User: What is the target?

Expert: It is a DUF7674 domain-containing protein, possibly just one domain of it. The site is a mostly helical surface with an adjoining loop at the chain's end.

User: Here is the target: MLPDAKIPLLIAQQIPALSPGMEQTGPVTQTIRTFTAYTKQLINKGQLQEVKKCFSMAGVLYRNGSTLLKNAIEDVFLYSISPFLEAQQYIKESLPQSLKHLRNQHLKNTLC

And the starting nanobody: QVQLQESGGGLVEAGGSLRLSCLGSGLTFSRIAFGWFRQAPGKEREFVASIDHDGSFTNYADSVKGRFTISRDNAKNTVYLQMSSLKPEDTAVYYCAGWRPRRRPVWGQGTQVTVSS

A model of the two together, with the target as the first chain:
Amino acid sequence: MLPDAKIPLLIAQQIPALSPGMEQTGPVTQTIRTFTAYTKQLINKGQLQEVKKCFSMAGVLYRNGSTLLKNAIEDVFLYSISPFLEAQQYIKESLPQSLKHLRNQHLKNTLC
Amino acid sequence: QVQLQESGGGLVEAGGSLRLSCLGSGLTFSRIAFGWFRQAPGKEREFVASIDHDGSFTNYADSVKGRFTISRDNAKNTVYLQMSSLKPEDTAVYYCAGWRPRRRPVWGQGTQVTVSS
Repeated sequence: MLPDAKIPLLIAQQIPALSPGMEQTGPVTQTIRTFTAYTKQLINKGQLQEVKKCFSMAGVLYRNGSTLLKNAIEDVFLYSISPFLEAQQYIKESLPQSLKHLRNQHLKNTLC
Repeated sequence: QVQLQESGGGLVEAGGSLRLSCLGSGLTFSRIAFGWFRQAPGKEREFVASIDHDGSFTNYADSVKGRFTISRDNAKNTVYLQMSSLKPEDTAVYYCAGWRPRRRPVWGQGTQVTVSS
């Protein structure tokens, strides 16, 4: 399990463009908000290889993170990128299997 | 039950403006993120704009940035798309959609926007 305190460093190592945003101290949920905002910018710019790196990182964090981090990936990251997934098949296809599974569970949820 | 209904589409000359509205019912509006999408004939549906649940973050497709503004009025259960400097390329059916955490999205039926040259 990845400790929450190590998450900013892990993200910065894999996605160096995020290093300035990862130097802030704070709860891991805020780290995920920053990561999510960057990912959305990449989607808007059509930078597909960088989007795939962000999606891969999100998958790693979800599979290996604390309960708090897993919830942040589900409730902040996946939630926030969902509008783009509805419009762009290649973005949807780039999701790691663990996040595709979560999305499929959400899509089956008929409670309004 | 959550339902979305778009309005405000129509025919407009190039360079003109339109304001689309998306009225929601059966939901706690302040907890819903919204987006506008459009689909022209023979094309895939494309993202236009999104706004988070409290309005603090907005995103725009590059093709509309600076011309379109998404906003929300939670007291009126309504999301807006203000469109300015319209071009014929903006002609499409425009859809409103809403997201809640861990739930399937809700889609409106769409409203036609036609921009004549």

How do they meet?

Expert: The binder's CDR3 lies along the target's Tyr79, Ser82, Pro83 and Glu86, reaching Glu74, Asp75 and the end loop. Its framework covers the target's Pro83, Phe84 and Ala87. Numbering is sequential along each chain, not an antibody scheme. All structures and outcomes here are computed, not measured.

User: Mutations are always in the binder, and the partners I name are the target's. The first round changes arginine 31 to methionine and arginine 100 to leucine. Arg31 grazes Tyr79, while Arg100 packs against Cys112 and hydrogen-bonds to its backbone. Tighter or looser predicted binding?

Expert: Neither, really, so the start remains the working design. Met31 has no lasting contact, and Leu100 rests on the target's Leu111. New hydrophobic packing may offset the lost hydrogen bonding.

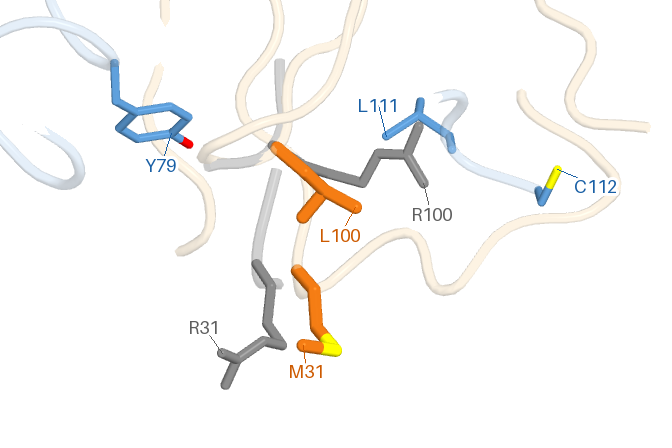
Arginine 31 to methionine and arginine 100 to leucine, with old side chains gray, new ones orange, and the target's Tyr79, Leu111 and Cys112 blue. Dashes in these pictures mark polar contacts in a single prediction; the text follows the consensus of the predictions, so the two can differ.

User: Next are tryptophan 99 to leucine and arginine 102 to leucine. Trp99 covers Tyr79, Ser82, Pro83 and Glu86. Arg102 forms salt bridges with Glu74 and Asp75, hydrogen-bonds to Asn71 and Asn109, and packs against His106. Is the binder predicted to attach better?

Expert: No, less well. The pose shifts, Leu99 keeps only the target's Pro83, and Leu102 moves toward its Leu78, Tyr79 and Ser82. Losing the salt bridges probably hurts, though either mutation could contribute.

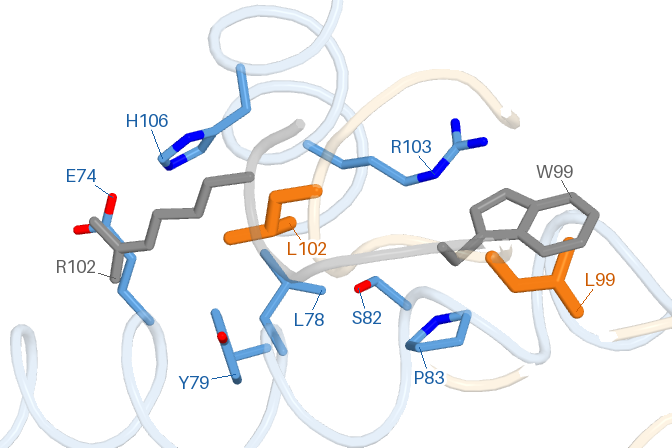
Tryptophan 99 to leucine and arginine 102 to leucine near the target's Glu74, Tyr79 and Pro83, with the old binder laid onto the new pose.

User: Take arginine 102 to phenylalanine alone, replacing the partner of Glu74 and Asp75. Is this variant predicted to bind worse than the working design?

Expert: Yes, far worse, and it cannot be placed reliably on the target. An uncharged ring presumably cannot satisfy two carboxylates as arginine's positive, hydrogen-bonding tip does.

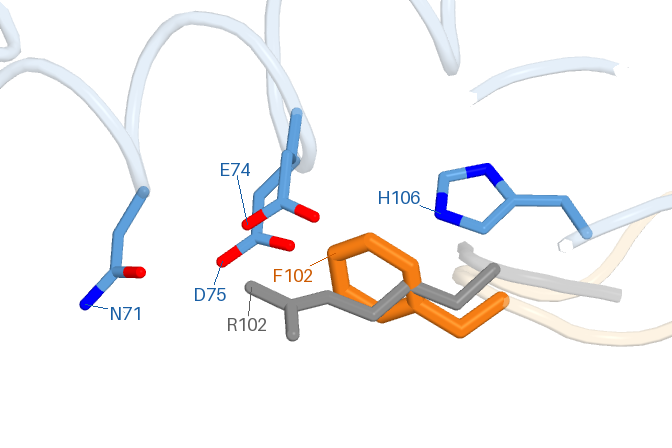
Arginine 102 to phenylalanine beside the target's Asn71, Glu74, Asp75 and His106.

User: Now arginine 31 to serine and phenylalanine 34 to methionine. Arg31 only brushes Tyr79, and Phe34 has no regular partner. Which way does predicted affinity move?

Expert: It stays put, and neither mutation is kept. Ser31 makes a backbone hydrogen bond to the target's Tyr79, while Met34 remains out of contact. These side chains seem peripheral.

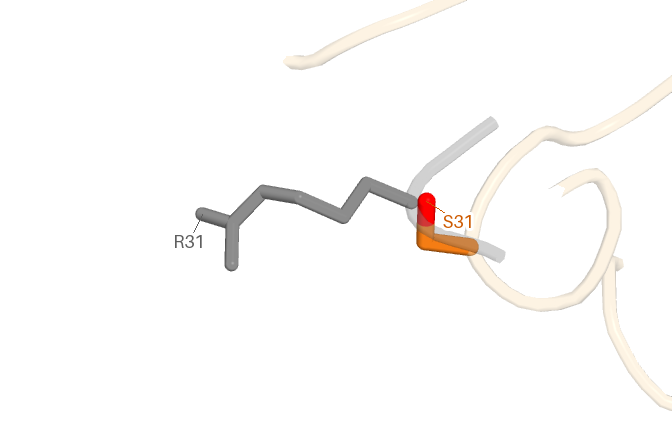
Arginine 31 to serine, with no target residue close enough to draw.

User: How about arginine 100 to methionine with arginine 102 to tyrosine? The former arginine touches Cys112, the latter the acidic pair. Tighter or looser in the prediction?

Expert: Much looser, with no dependable pose. Tyrosine can hydrogen-bond but lacks a positive charge, which may explain it, although the methionine's share is unknown.

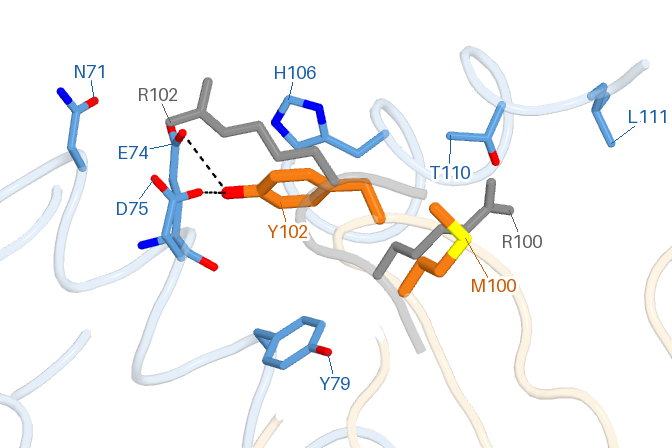
Arginine 100 to methionine and arginine 102 to tyrosine near the target's Glu74, Asp75 and Leu111.

User: This round pairs isoleucine 32 to tyrosine with arginine 102 to proline. Ile32 skims Tyr79, and Arg102 holds the acids and bonds to Asn109 through its backbone. Should the binder attach better?

Expert: No, it is predicted to attach far less well, and its position is uncertain. Proline lacks both the charge and a backbone NH, and may distort the loop. Tyr32 cannot be judged separately.

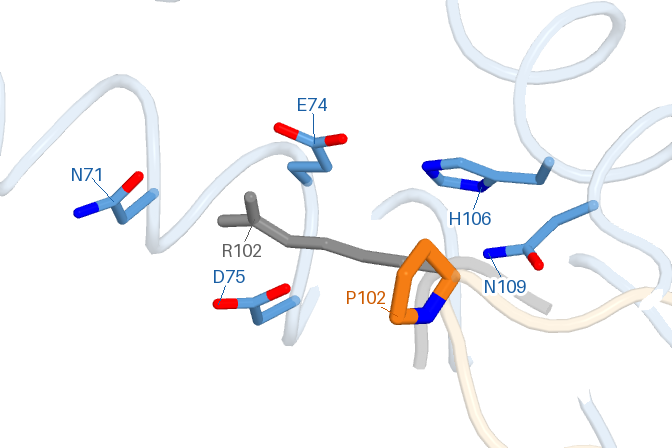
Arginine 102 to proline by the target's Glu74, Asp75 and Asn109, with the variant laid onto the earlier pose.

User: Consider arginine 100 to methionine with arginine 102 to asparagine, again at the Cys112 contact and the salt bridges. Is predicted binding worse?

Expert: Yes, it is worse. In a shifted pose, Met100 just brushes the target's Tyr79 and Leu111. Asn102 hydrogen-bonds to its His106 and Asn109 but misses the acids, suggesting that a short, neutral side chain is an incomplete substitute.

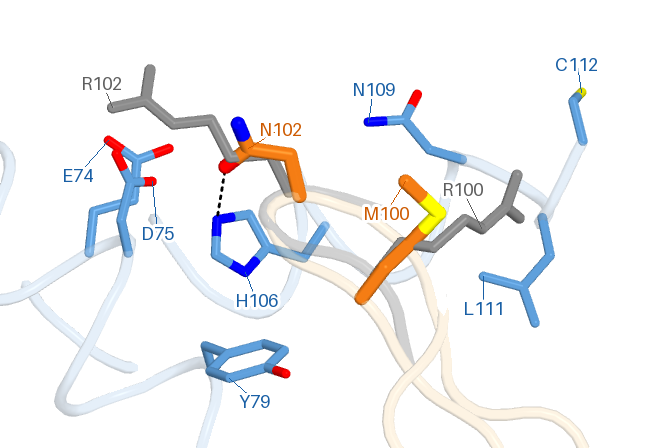
Arginine 100 to methionine and arginine 102 to asparagine near the target's Glu74, Asp75, His106 and Cys112.

User: Then tryptophan 99 to glutamate and arginine 102 to lysine, at the patch around Pro83 and the acidic pair respectively. Where does predicted affinity go?

Expert: Downward, without a trustworthy pose. Lysine keeps the charge but lacks arginine's broad hydrogen-bonding tip, and Glu99 might repel the target's Glu86. Either could be responsible.

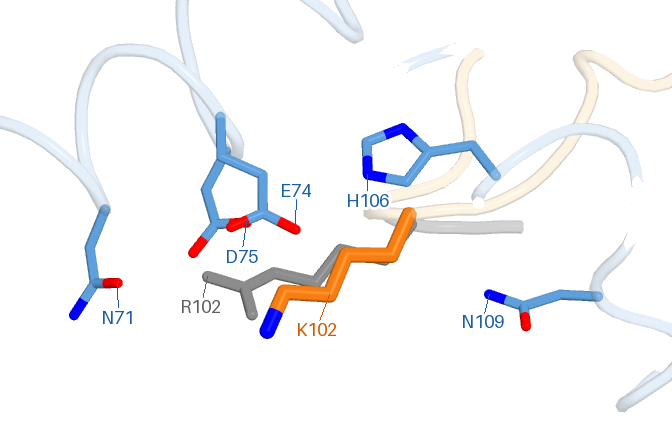
Arginine 102 to lysine beside the target's Asn71, Glu74 and Asp75.

User: What about tryptophan 99 to tyrosine and proline 101 to phenylalanine? Both old residues lie against Tyr79, with Trp99 extending to Glu86. Tighter or looser, as modelled?

Expert: Far looser, and the placement is unreliable. Replacing proline may unsettle the loop just before the binder's Arg102, but the tyrosine could also be at fault.

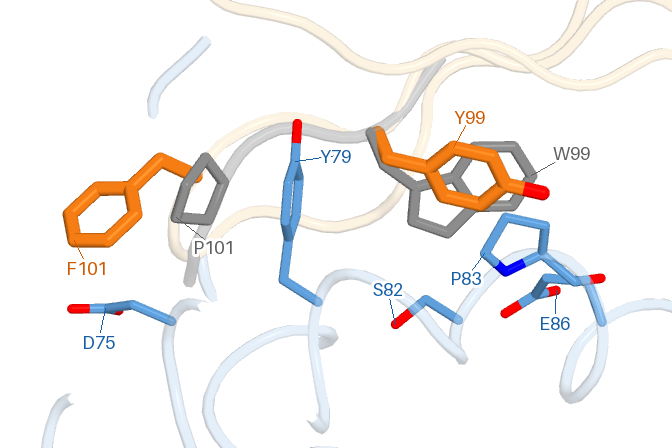
Tryptophan 99 to tyrosine and proline 101 to phenylalanine near the target's Tyr79 and Pro83, with the variant laid onto the earlier pose.

User: Now tryptophan 99 to leucine alone, where the ring spans Tyr79, Ser82, Pro83 and Glu86. Is attachment predicted to improve?

Expert: No, it falls sharply, with no convincing pose. Branched leucine may fit this helical surface poorly. The drop exceeds that seen alongside Leu102, so these effects do not simply add.

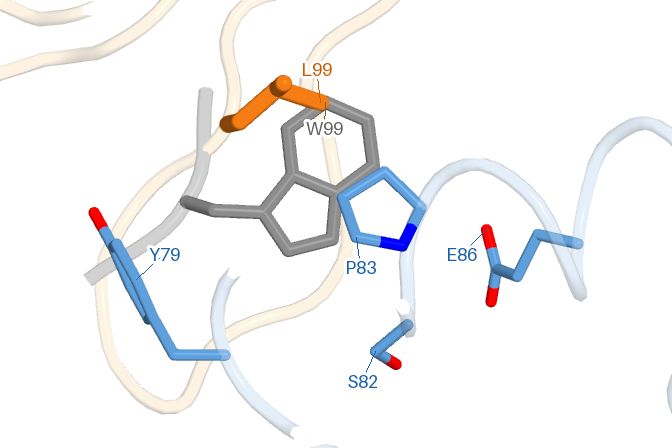
Tryptophan 99 to leucine against the target's Tyr79, Ser82, Pro83 and Glu86.

User: Next come phenylalanine 57 to aspartate and tryptophan 99 to phenylalanine. Phe57 has no stable contact, and Trp99 covers that same patch. Is this variant predicted to be worse?

Expert: No, it is far better and becomes the working design. Asp57 forms a salt bridge with the target's Lys40. Phe99 leaves the target's Tyr79 but keeps its Ser82, Pro83 and Glu86, and the binder's Arg45 gains a salt bridge to that glutamate. Added charge pairing and a more compact ring could both help.

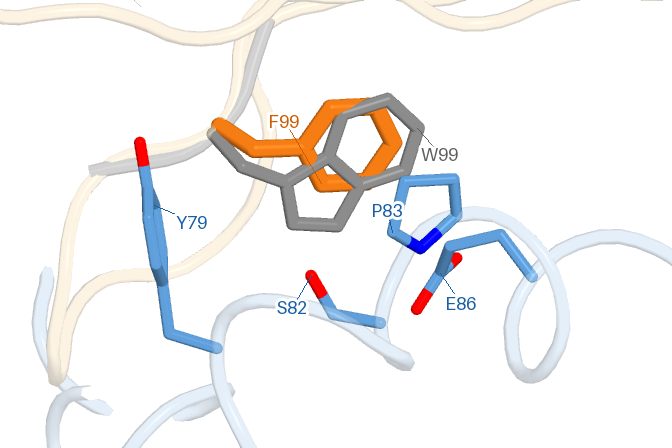
Tryptophan 99 to phenylalanine against the target's Tyr79, Ser82, Pro83 and Glu86.

User: On that design, take arginine 100 to alanine. The arginine now only grazes Tyr79. Which direction does predicted affinity take?

Expert: Upward, so Ala100 joins the working design. It packs against the target's Leu111, as does the binder's Ile32, and the binder's Arg104 gains a backbone hydrogen bond with the target's Asn109. Removing a long, underused side chain probably lets the end loop settle closer.

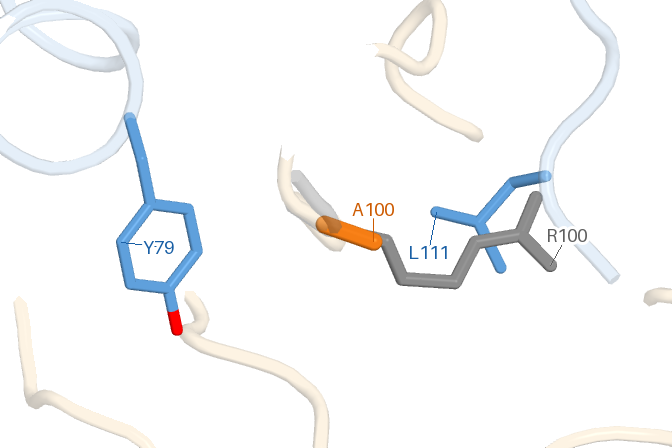
Arginine 100 to alanine near the target's Tyr79 and Leu111.

User: Now phenylalanine 99 to tyrosine and arginine 102 to asparagine. Phe99 rests on Ser82, Pro83 and Glu86, while Arg102 still bridges the acids. Tighter or looser predicted binding?

Expert: Much looser, with the pose in doubt. Losing the salt bridges is a likely cause, though the added hydroxyl at position 99 may also cost something.

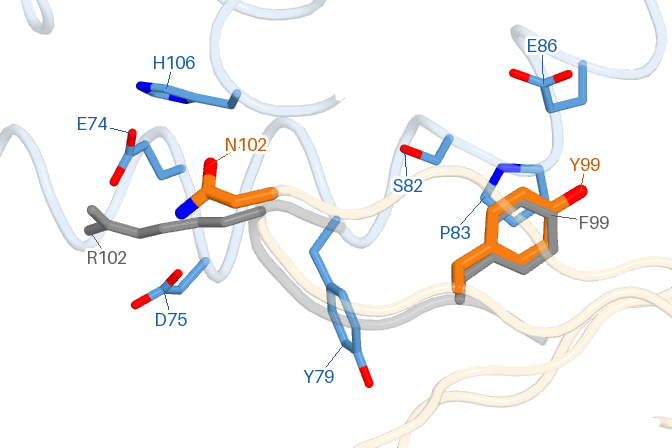
Phenylalanine 99 to tyrosine and arginine 102 to asparagine near the target's Glu74, Asp75 and Pro83.

User: This round has aspartate 57 to tyrosine and alanine 100 to threonine. Asp57 pairs with Lys40, and Ala100 touches Leu111. Does the modelled binder attach better?

Expert: No, far less well. Tyr57 packs against the target's Lys40 without a salt bridge. Thr100 still touches the target's Leu111, but the binder's Ile32 no longer does. The lost charge pair, threonine's branching, or both may be responsible.

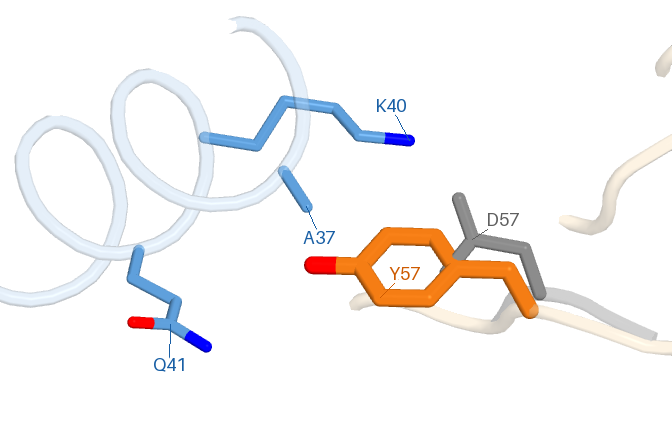
Aspartate 57 to tyrosine beside the target's Ala37, Lys40 and Gln41.

User: What about phenylalanine 99 to serine and alanine 100 to arginine, replacing the residues on the Pro83 patch and Leu111? Is that predicted to be worse?

Expert: No, it is equivalent, and the working design stands. Ser99 packs against the target's Tyr79 and hydrogen-bonds to its backbone, while Arg100 hardly reaches that residue. The binder's Asp57 loses its salt bridge. New framework contacts with the target's Phe84, Ala87 and Gln88 may compensate, but the contacts do not fully explain the tie.

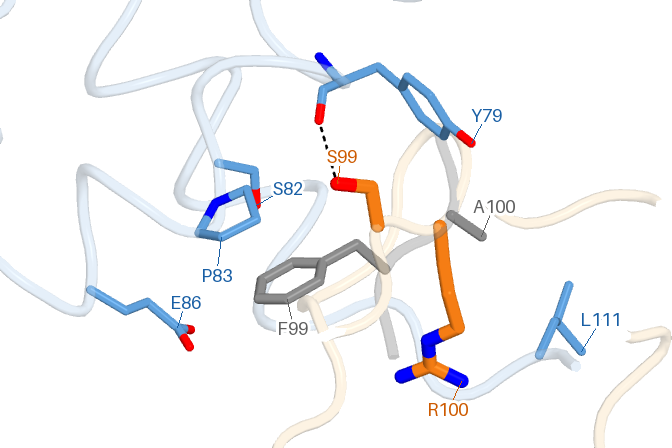
Phenylalanine 99 to serine and alanine 100 to arginine near the target's Tyr79, Pro83 and Leu111.

User: Take asparagine 59 to isoleucine and arginine 103 to tyrosine. Asn59 hydrogen-bonds to Asn44 and touches Phe84, while Arg103 lies along Asn109, Thr110 and Leu111. Where does predicted affinity move?

Expert: Upward, and both mutations are kept. Ile59 packs against the target's Lys40, Asn44 and Phe84, and the backbone of the binder's Tyr60 now hydrogen-bonds to that asparagine. Tyr103 keeps the same loop partners. Better nonpolar packing at either position could account for the gain.

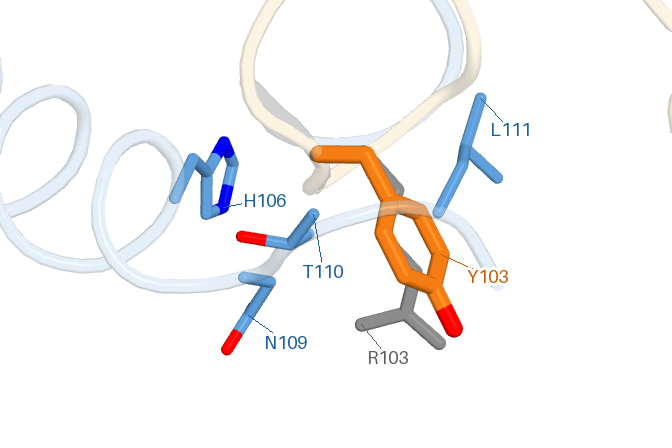
Arginine 103 to tyrosine along the target's Asn109, Thr110 and Leu111.

User: Which design is best overall?

Expert: That one, carrying Asp57, Ile59, Phe99, Ala100 and Tyr103. It is predicted to bind far better than the start, with a confidently modelled interface.

Its sequence: QVQLQESGGGLVEAGGSLRLSCLGSGLTFSRIAFGWFRQAPGKEREFVASIDHDGSDTIYADSVKGRFTISRDNAKNTVYLQMSSLKPEDTAVYYCAGFAPRYRPVWGQGTQVTVSS

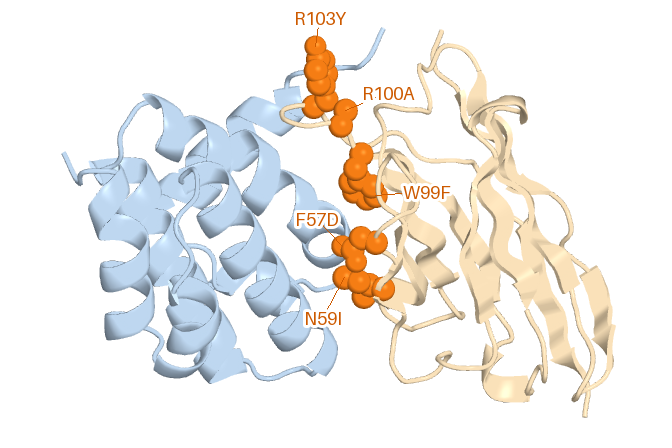
The whole final complex, with the target pale blue, the binder pale orange, and side chains that differ from the start as orange spheres.

User: What does this target want from a binder?

Expert: The predictions most consistently favor arginine at binder position 102, facing the target's Glu74 and Asp75. Every variant replacing it fares worse, though only phenylalanine is tried alone.

They also favor phenylalanine at 99 over the target's Pro83, together with aspartate at 57 opposite its Lys40. Neither is shown to be indispensable, since one variant ties with serine at 99 and no Lys40 salt bridge. Small alanine at 100, against the target's Leu111, helps by itself. Isoleucine at 59, by the target's Phe84, and tyrosine at 103, on its end loop, help as a pair. The binder's Phe37 and Phe47 supply framework packing throughout the retained designs, but are never mutated.

The predictions argue against replacing Arg102 or putting leucine at 99. With less certainty, because they come only in pairs, they also disfavor tyrosine at 57 or 99, glutamate at 99, threonine at 100 and phenylalanine at 101.